# Editing a minibinder against a bacterial TfoX/Sxy protein

The target, a TfoX/Sxy family protein: MAKPSEFVELVLESLRAFGPVATRRMFGGWGLYRDGVFFALIAGDTLYFKSDEGNRVQFERASPGPFTFEKKGERIVTHYYAVPEDAFEDAEVMARWARLGYAAALRAAKGKRPRRKAKA

The starting binder, 64 residues in three helices: SEEEEIEEIDEEIEAFGPDLSRYAMVIFIQEVDKFGGDAIPYEKEMRKLARSLLKLVRKIEKKQ

Computed backbone of the complex, before any changes:
């Protein structure tokens, strides 16, 4: 079994208040899953959570920025935003960010979305 | 094994350059987004992407 980096271990420990998380390699980084749903990734020493219209304001207000790729003047901006660094200081803060990312992932997994709505 | 094959290709992609690894991650998450964030067959989708990237690397090396 591949050994996770020290940062991956820190991330998993920091997610202890969120719930069980599985990791899988993805080309020099790691994908993070809960209940089979991809909601986050690790690239280098940065943890990114999935973002969408439902949580974008929260990430844009506090996040260092999205995961991007730039080549020859082209820039690809993904839907994944770096977690604010203070989340590593408090597991409940990290869990709050993780729930935002996981909620976005669940919305996407519902095919795009039922319109959603909480039912009574 | 298939996991060993994926790891070998991943290492070759990383040795080719950090830009290719980052590009591979971007493409992988775009594939995940096509499935709506559901768990995808990791081995199958990783293998498809790894093979495509290896073809790209070999094409670049041939043109040199």
């Amino acid at each position: 079994m591949a050994k996770p980096s020290e940062f991956v271990e820190l991330v998993l420990e920091s997610l202890r208040a969120f719930g069980p998380v599985a990791t899988r390699r993805m080309f020099g980084g790691w994908g993070l899953y809960r209940d089979g749903v991809f909601f986050a990734l690790i690239a280098g020493d940065t943890l990114y959570f999935k973002s969408d219209e439902g949580n974008r304001v929260q990430f844009e207000r506090a996040s260092p920025g999205p995961f991007t790729f730039e080549k020859k003047g082209e820039r690809i901006v993904t839907h994944y935003y770096a977690v604010p660094e203070d989340a590593f200081e408090d597991a409940e803060v990290m869990a709050r960010w993780a729930r935002l990312g996981y909620a976005a992932a669940l919305r996407a997994a519902k095919g795009k979305r039922p319109r959603r709505k909480a039912k009574a | 094994s298939e996991e060993e094959e994926i790891e070998e290709i991943d290492e070759e992609i990383e040795a080719f350059g950090p830009d290719l690894s980052r590009y591979a991650m971007v493409i992988f998450i775009q594939e995940v987004d096509k499935f709506g964030g559901d768990a995808i067959p990791y081995e199958k989708e990783m293998r498809k992407l790894a093979r495509s990237l290896l073809k790209l690397v070999r094409k670049i090396e041939k043109k040199q």

The site on the target combines a loop, running from M26 through F27 to G29, with a largely hydrophobic surface that includes F38, L41, F67, F69, I76, T78 and Y80. Charged residues such as R24, R25 and K50 lie around it. All three binder helices touch the target's F27, while helix 2 lies along the hydrophobic surface.

Every structure and binding outcome here is computed, not measured. Each design is compared with the parent sequence, meaning the best one so far.

## E7→D

The E7→D variant is predicted to bring no gain and no loss, so the parent sequence stays. In helix 1, E7 only grazes the target's A2 and R25. The shorter aspartate forms a salt bridge with R25, but an exposed ion pair competes with water and may be worth little.

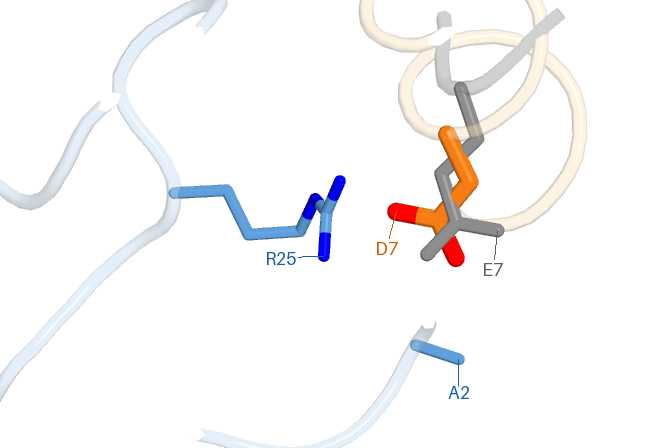
E7→D near target A2 and R25, with the old side chain gray, the new one orange and target residues blue. These views use one predicted model apiece and draw its polar contacts as dashes; the text goes by what most predictions agree on, which may be fewer bonds.

## D19→Q/V32→D/D38→F

When you put D19→Q/V32→D/D38→F into the binder, predicted affinity falls sharply. The variant has no reliable pose, so only the old contacts offer clues. D19 and D38 hardly touch the target, whereas V32 in helix 2 rests on its F38. A charge against that ring is a plausible culprit, though the edits cannot be separated.

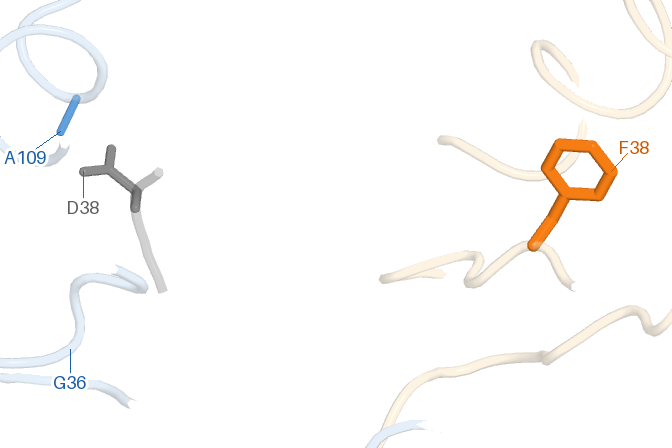
D38→F overlaid on the earlier pose, with target G36 and A109.

## I13→H/I29→V

Under I13→H/I29→V, the modelled interaction is disfavoured. In helix 1, histidine extends position 13's reach from target F27 to M26 and G28 and adds backbone hydrogen bonds. In helix 2, valine loses isoleucine's contacts with target M26 and F67. The thinner hydrophobic packing may outweigh the new bonds, but neither edit is tested alone.

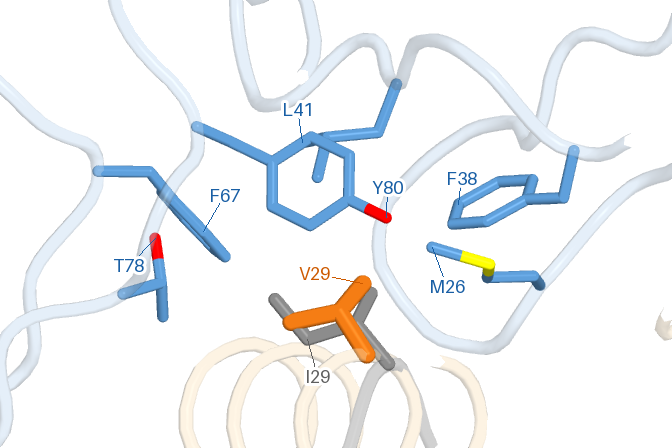
I29→V among target M26, F38, L41, F67, T78 and Y80.

## D38→S

D38→S is a keeper, predicted to bind better, and becomes the parent sequence. This loop position goes from brushing target G36 and A109 to brushing G36 and V37, while binder M25 picks up target G29. Such small changes don't clearly explain the gain, though serine may suit the turn better.

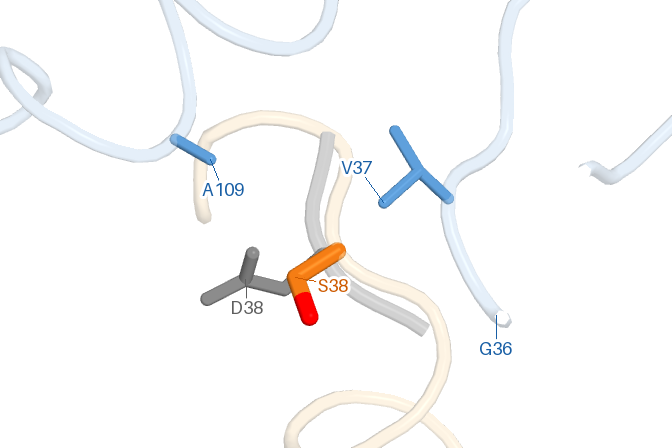
D38→S beside target G36, V37 and A109.

## I6→V/S21→Y

With I6→V/S21→Y, computed affinity falls, and both edits are dropped. Position 6 in helix 1 has no lasting target contact either way. In helix 2, S21 skims target F27, and its replacement leans on G28. The contacts leave the loss unexplained.

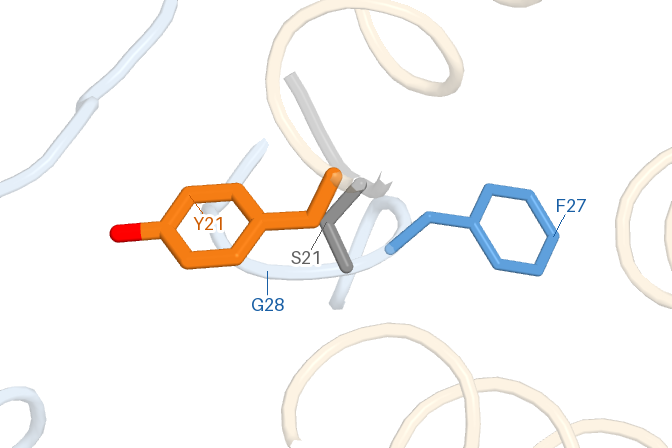
S21→Y next to target F27 and G28.

## V26→A

Under V26→A, the predicted interaction is strongly disfavoured. From helix 2, valine nestles against target F67, I76 and T78. Alanine gives these up and touches F69 instead, suggesting that a lone methyl group cannot fill this hydrophobic spot.

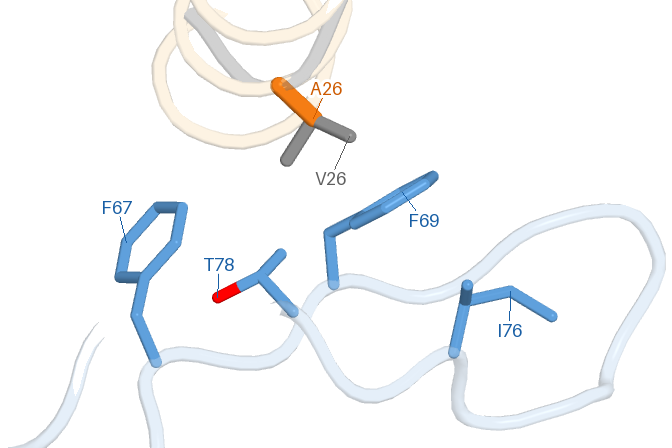
V26→A with target F67, F69, I76 and T78.

## D10→R/F28→S

The D10→R/F28→S variant is expected to bind better and becomes the parent sequence. In helix 1, arginine keeps aspartate's packing on target R25 and F27, despite sharing R25's charge, and shifts a backbone hydrogen bond from F27 to M26. In helix 2, serine gives up most of phenylalanine's contact with target M26 and F27.

Nearby, binder I6 reaches target F27, E7 pairs with R25, and M25 bonds backbone to backbone with F27, although I13 loses that ring. The binder may be settling more comfortably around the loop, with credit belonging to the pair.

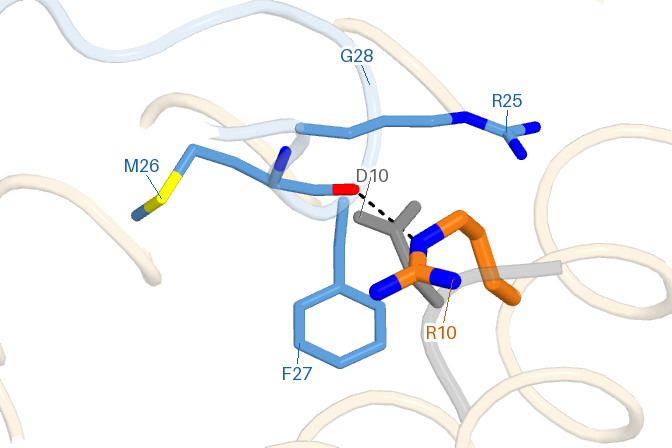
D10→R beside target R25, M26, F27 and G28.

## E14→K/L49→I/L53→I

Put E14→K/L49→I/L53→I into the binder and predicted affinity rises, so all three carry forward. Position 14 in helix 1 loses its salt bridge to target R25. In helix 3, position 49 lets go of target F27 while 53 holds on. The benefit may be indirect: binder I13 regains F27, and S28 now packs against target M26 and hydrogen-bonds to the F27 backbone.

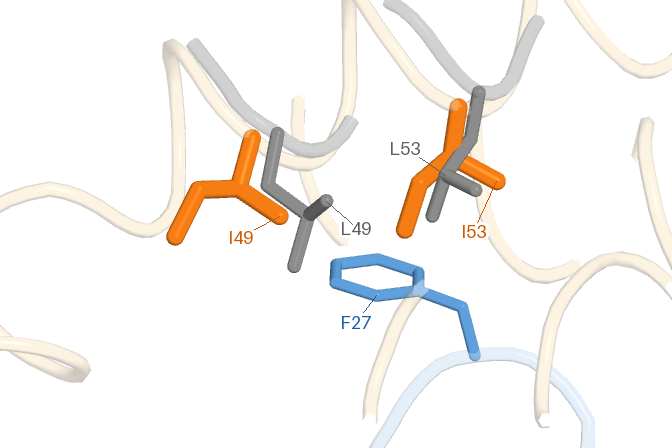
L53→I and L49→I around target F27.

## V26→I

Under V26→I, the modelled interaction is essentially unaffected, and valine stays. Isoleucine keeps target F67, I76 and T78 and adds T68 and F69. Valine apparently fills enough of the space already, so an extra carbon is tolerated without reward.

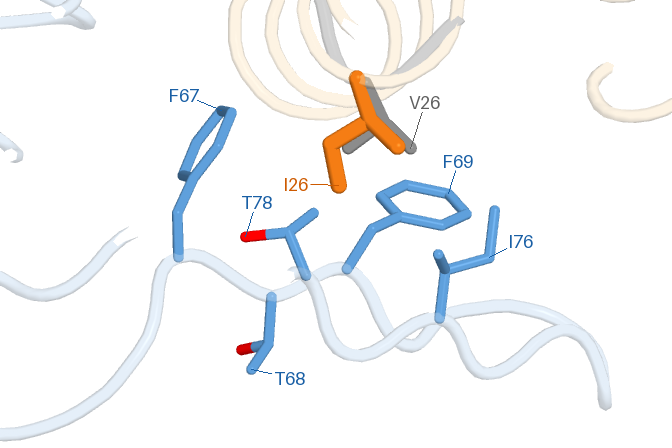
V26→I against target F67, T68, F69, I76 and T78.

## D19→E

D19→E is a predicted draw and is not kept. Aspartate in helix 2 just reaches target F69 and K71. The longer glutamate makes a salt bridge with K71, which binder L20 now also contacts. As at position 7, a new ion pair at the rim seems to add little.

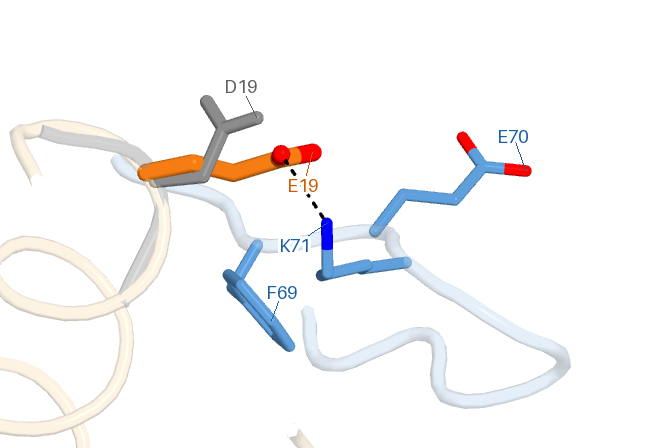
D19→E near target F69, E70 and K71.

## M25→K/F35→L

With M25→K/F35→L in the binder, computed affinity plunges and no dependable pose emerges. Both sit in helix 2. F35 has no stable target contact, but M25 tucks among target M26, G28, G29, W30, L41 and F67. Burying a lysine there is the likelier problem, although an effect of F35→L on the fold can't be excluded.

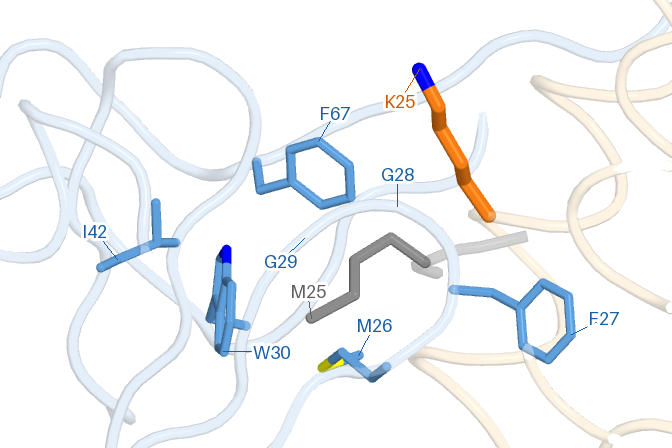
M25→K with target M26, F27, G28, G29, W30, I42 and F67.

## V26→A

Under V26→A, now made in the updated parent sequence, the predicted interaction is again heavily disfavoured. Alanine once more trades target F67, I76 and T78 for F69. Its neighbours suffer too: binder Y23 loses target I76, M25 loses W30, and I29 loses F38. Valine may help seat the whole helix.

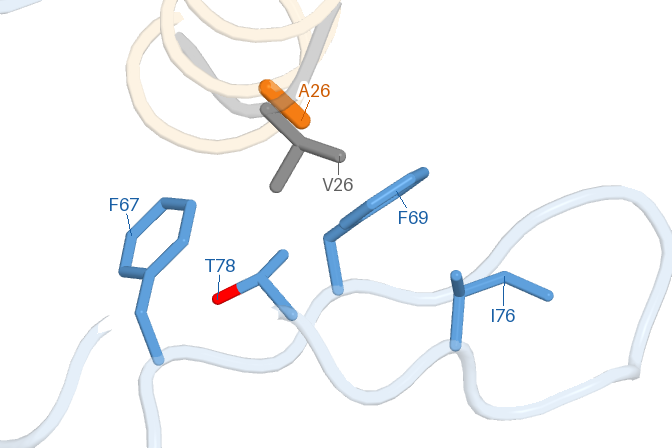
V26→A amid target F67, F69, I76 and T78.

## L20→M/K34→S

The L20→M/K34→S variant is expected to bind about as well as the parent sequence, which stays. Position 20 exchanges a glancing touch on target K71 for packing on F69, and position 34 remains clear of the target. Both helix 2 positions look peripheral.

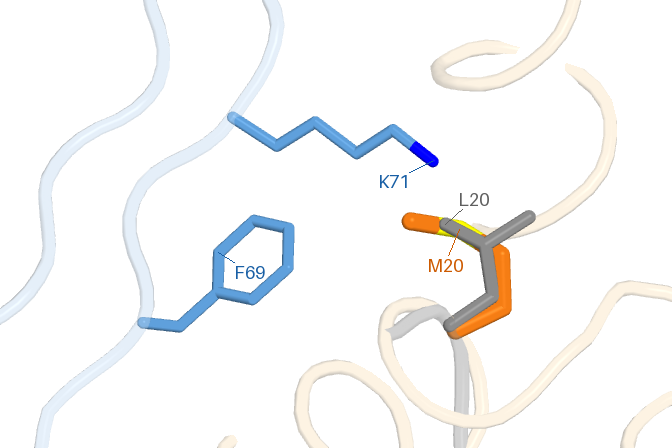
L20→M near target F69 and K71.

## R10→N

When R10→N goes in, predicted affinity drops steeply. Arginine lies along target R25 and F27 and hydrogen-bonds to the backbone of R25 and M26. Asparagine retains only the F27 contact. The earlier aspartate also bonded to this loop's backbone, so the lost anchoring may matter more than the lost charge.

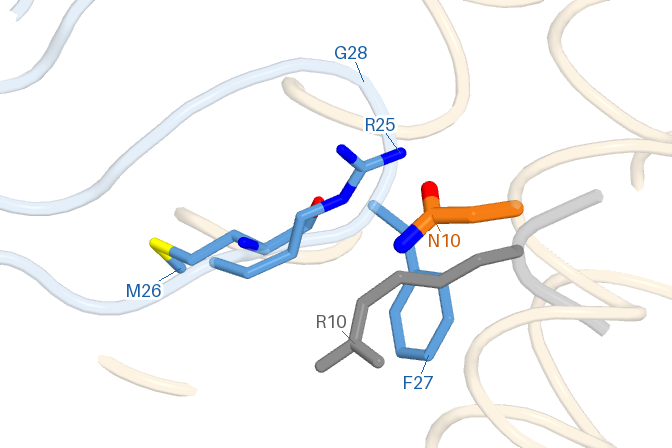
R10→N beside target R25, M26, F27 and G28.

## A50→M/Q64→N

Under A50→M/Q64→N, the computed interaction is strongly disfavoured. Methionine touches target F27 as alanine did, while the terminal asparagine loses glutamine's faint contact with target K71 and K72. Along helix 3, binder I53 comes off F27, and I60 and K63 come off target E74. Extra bulk at 50 may lever the helix away, though that edit is not isolated.

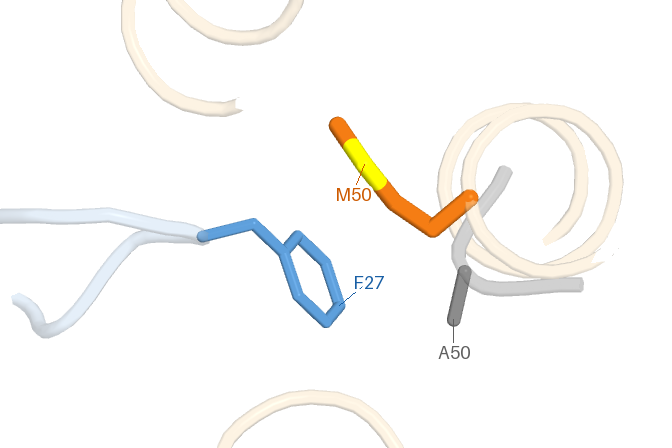
A50→M at target F27, with the old binder overlaid on the new pose.

## P41→L

P41→L is predicted to bind better and becomes the parent sequence. Neither residue makes sustained contact with the target, but binder D33 gains packing on target Y80. Leucine generally suits a helix better than proline, so the gain may come from a steadier helix 3.

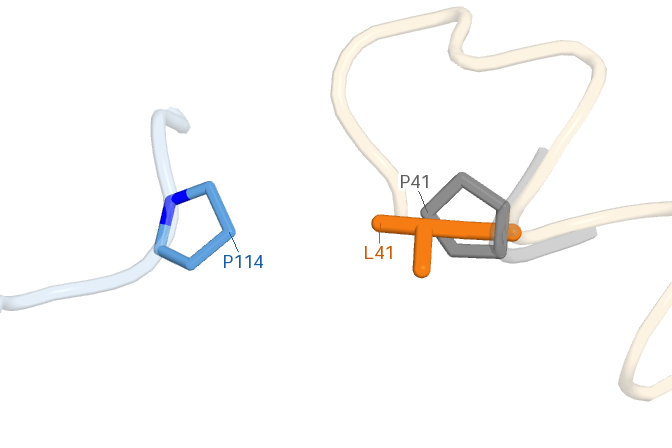
P41→L with target P114.

## I13→H/Y23→W/M46→I

Add I13→H/Y23→W/M46→I and modelled affinity collapses, leaving no trustworthy pose. In the parent sequence, I13 and M46 flank target F27 from helices 1 and 3, while Y23 in helix 2 rests on target F69 and I76. Reshaping both patches may be too disruptive, and no single edit can be blamed.

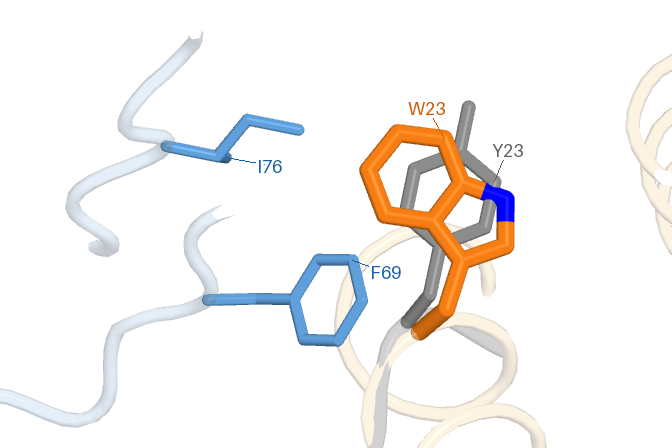
Y23→W with target F69 and I76.

## I6→T/R10→I/I29→Y

Under I6→T/R10→I/I29→Y, the predicted interaction is severely disfavoured, and the pose is again uncertain. I6 had packed on target F27, and R10 had bonded to the M26 backbone, which an isoleucine side chain cannot do. Tyrosine may also be too large for I29's place among target F38, L41, F67, T78 and Y80. Any of these could contribute.

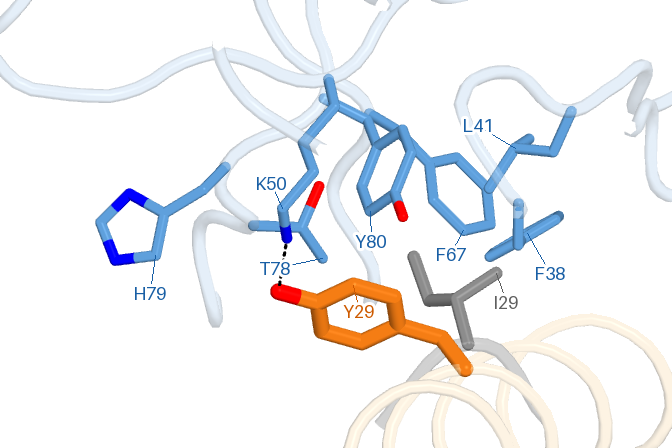
I29→Y with target F38, L41, K50, F67, T78, H79 and Y80.

## The final design

The best design carries D10→R/F28→S, E14→K/L49→I/L53→I, D38→S and P41→L. It is predicted to bind far better than the starting binder, with a confidently modelled interface.

Its sequence: SEEEEIEEIREEIKAFGPDLSRYAMVISIQEVDKFGGSAILYEKEMRKIARSILKLVRKIEKKQ

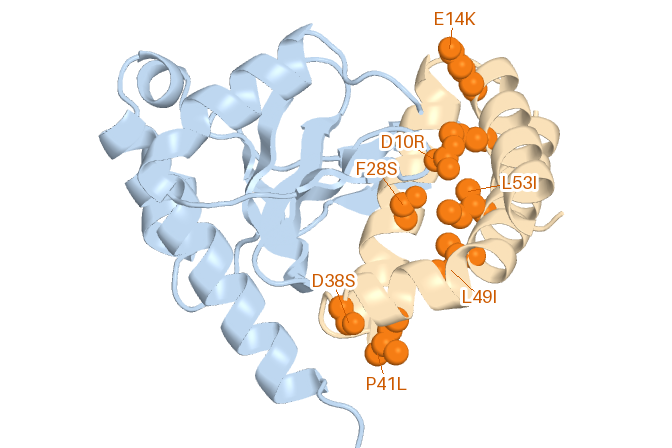
The final complex, with the target pale blue, the binder pale orange and side chains that differ from the start as orange spheres.

## What this target wants

The predictions favour a close hydrophobic fit along helix 2. Binder position 26 needs valine or isoleucine against target F67, I76 and T78. M25, I29 and V32 appear best left as they are, although each was changed only alongside other edits.

The target's F27 is cradled by binder I6, I13, A24, M46, A50 and I53, where the models favour nonpolar side chains and probably a small one at 50. Arginine is the preferred residue tried at 10, where it bonds to the target loop's backbone. The best design also has serine at 28 and 38, and leucine in place of proline at 41.

Around the rim, binder D33, E43 and K63 pair with target K50, R24 and E74, but edits that create salt bridges at 7 or 19 bring no predicted gain. The changes to avoid are alanine at 26, asparagine at 10 and, less certainly, charges at 25 or 32 and resizing 29.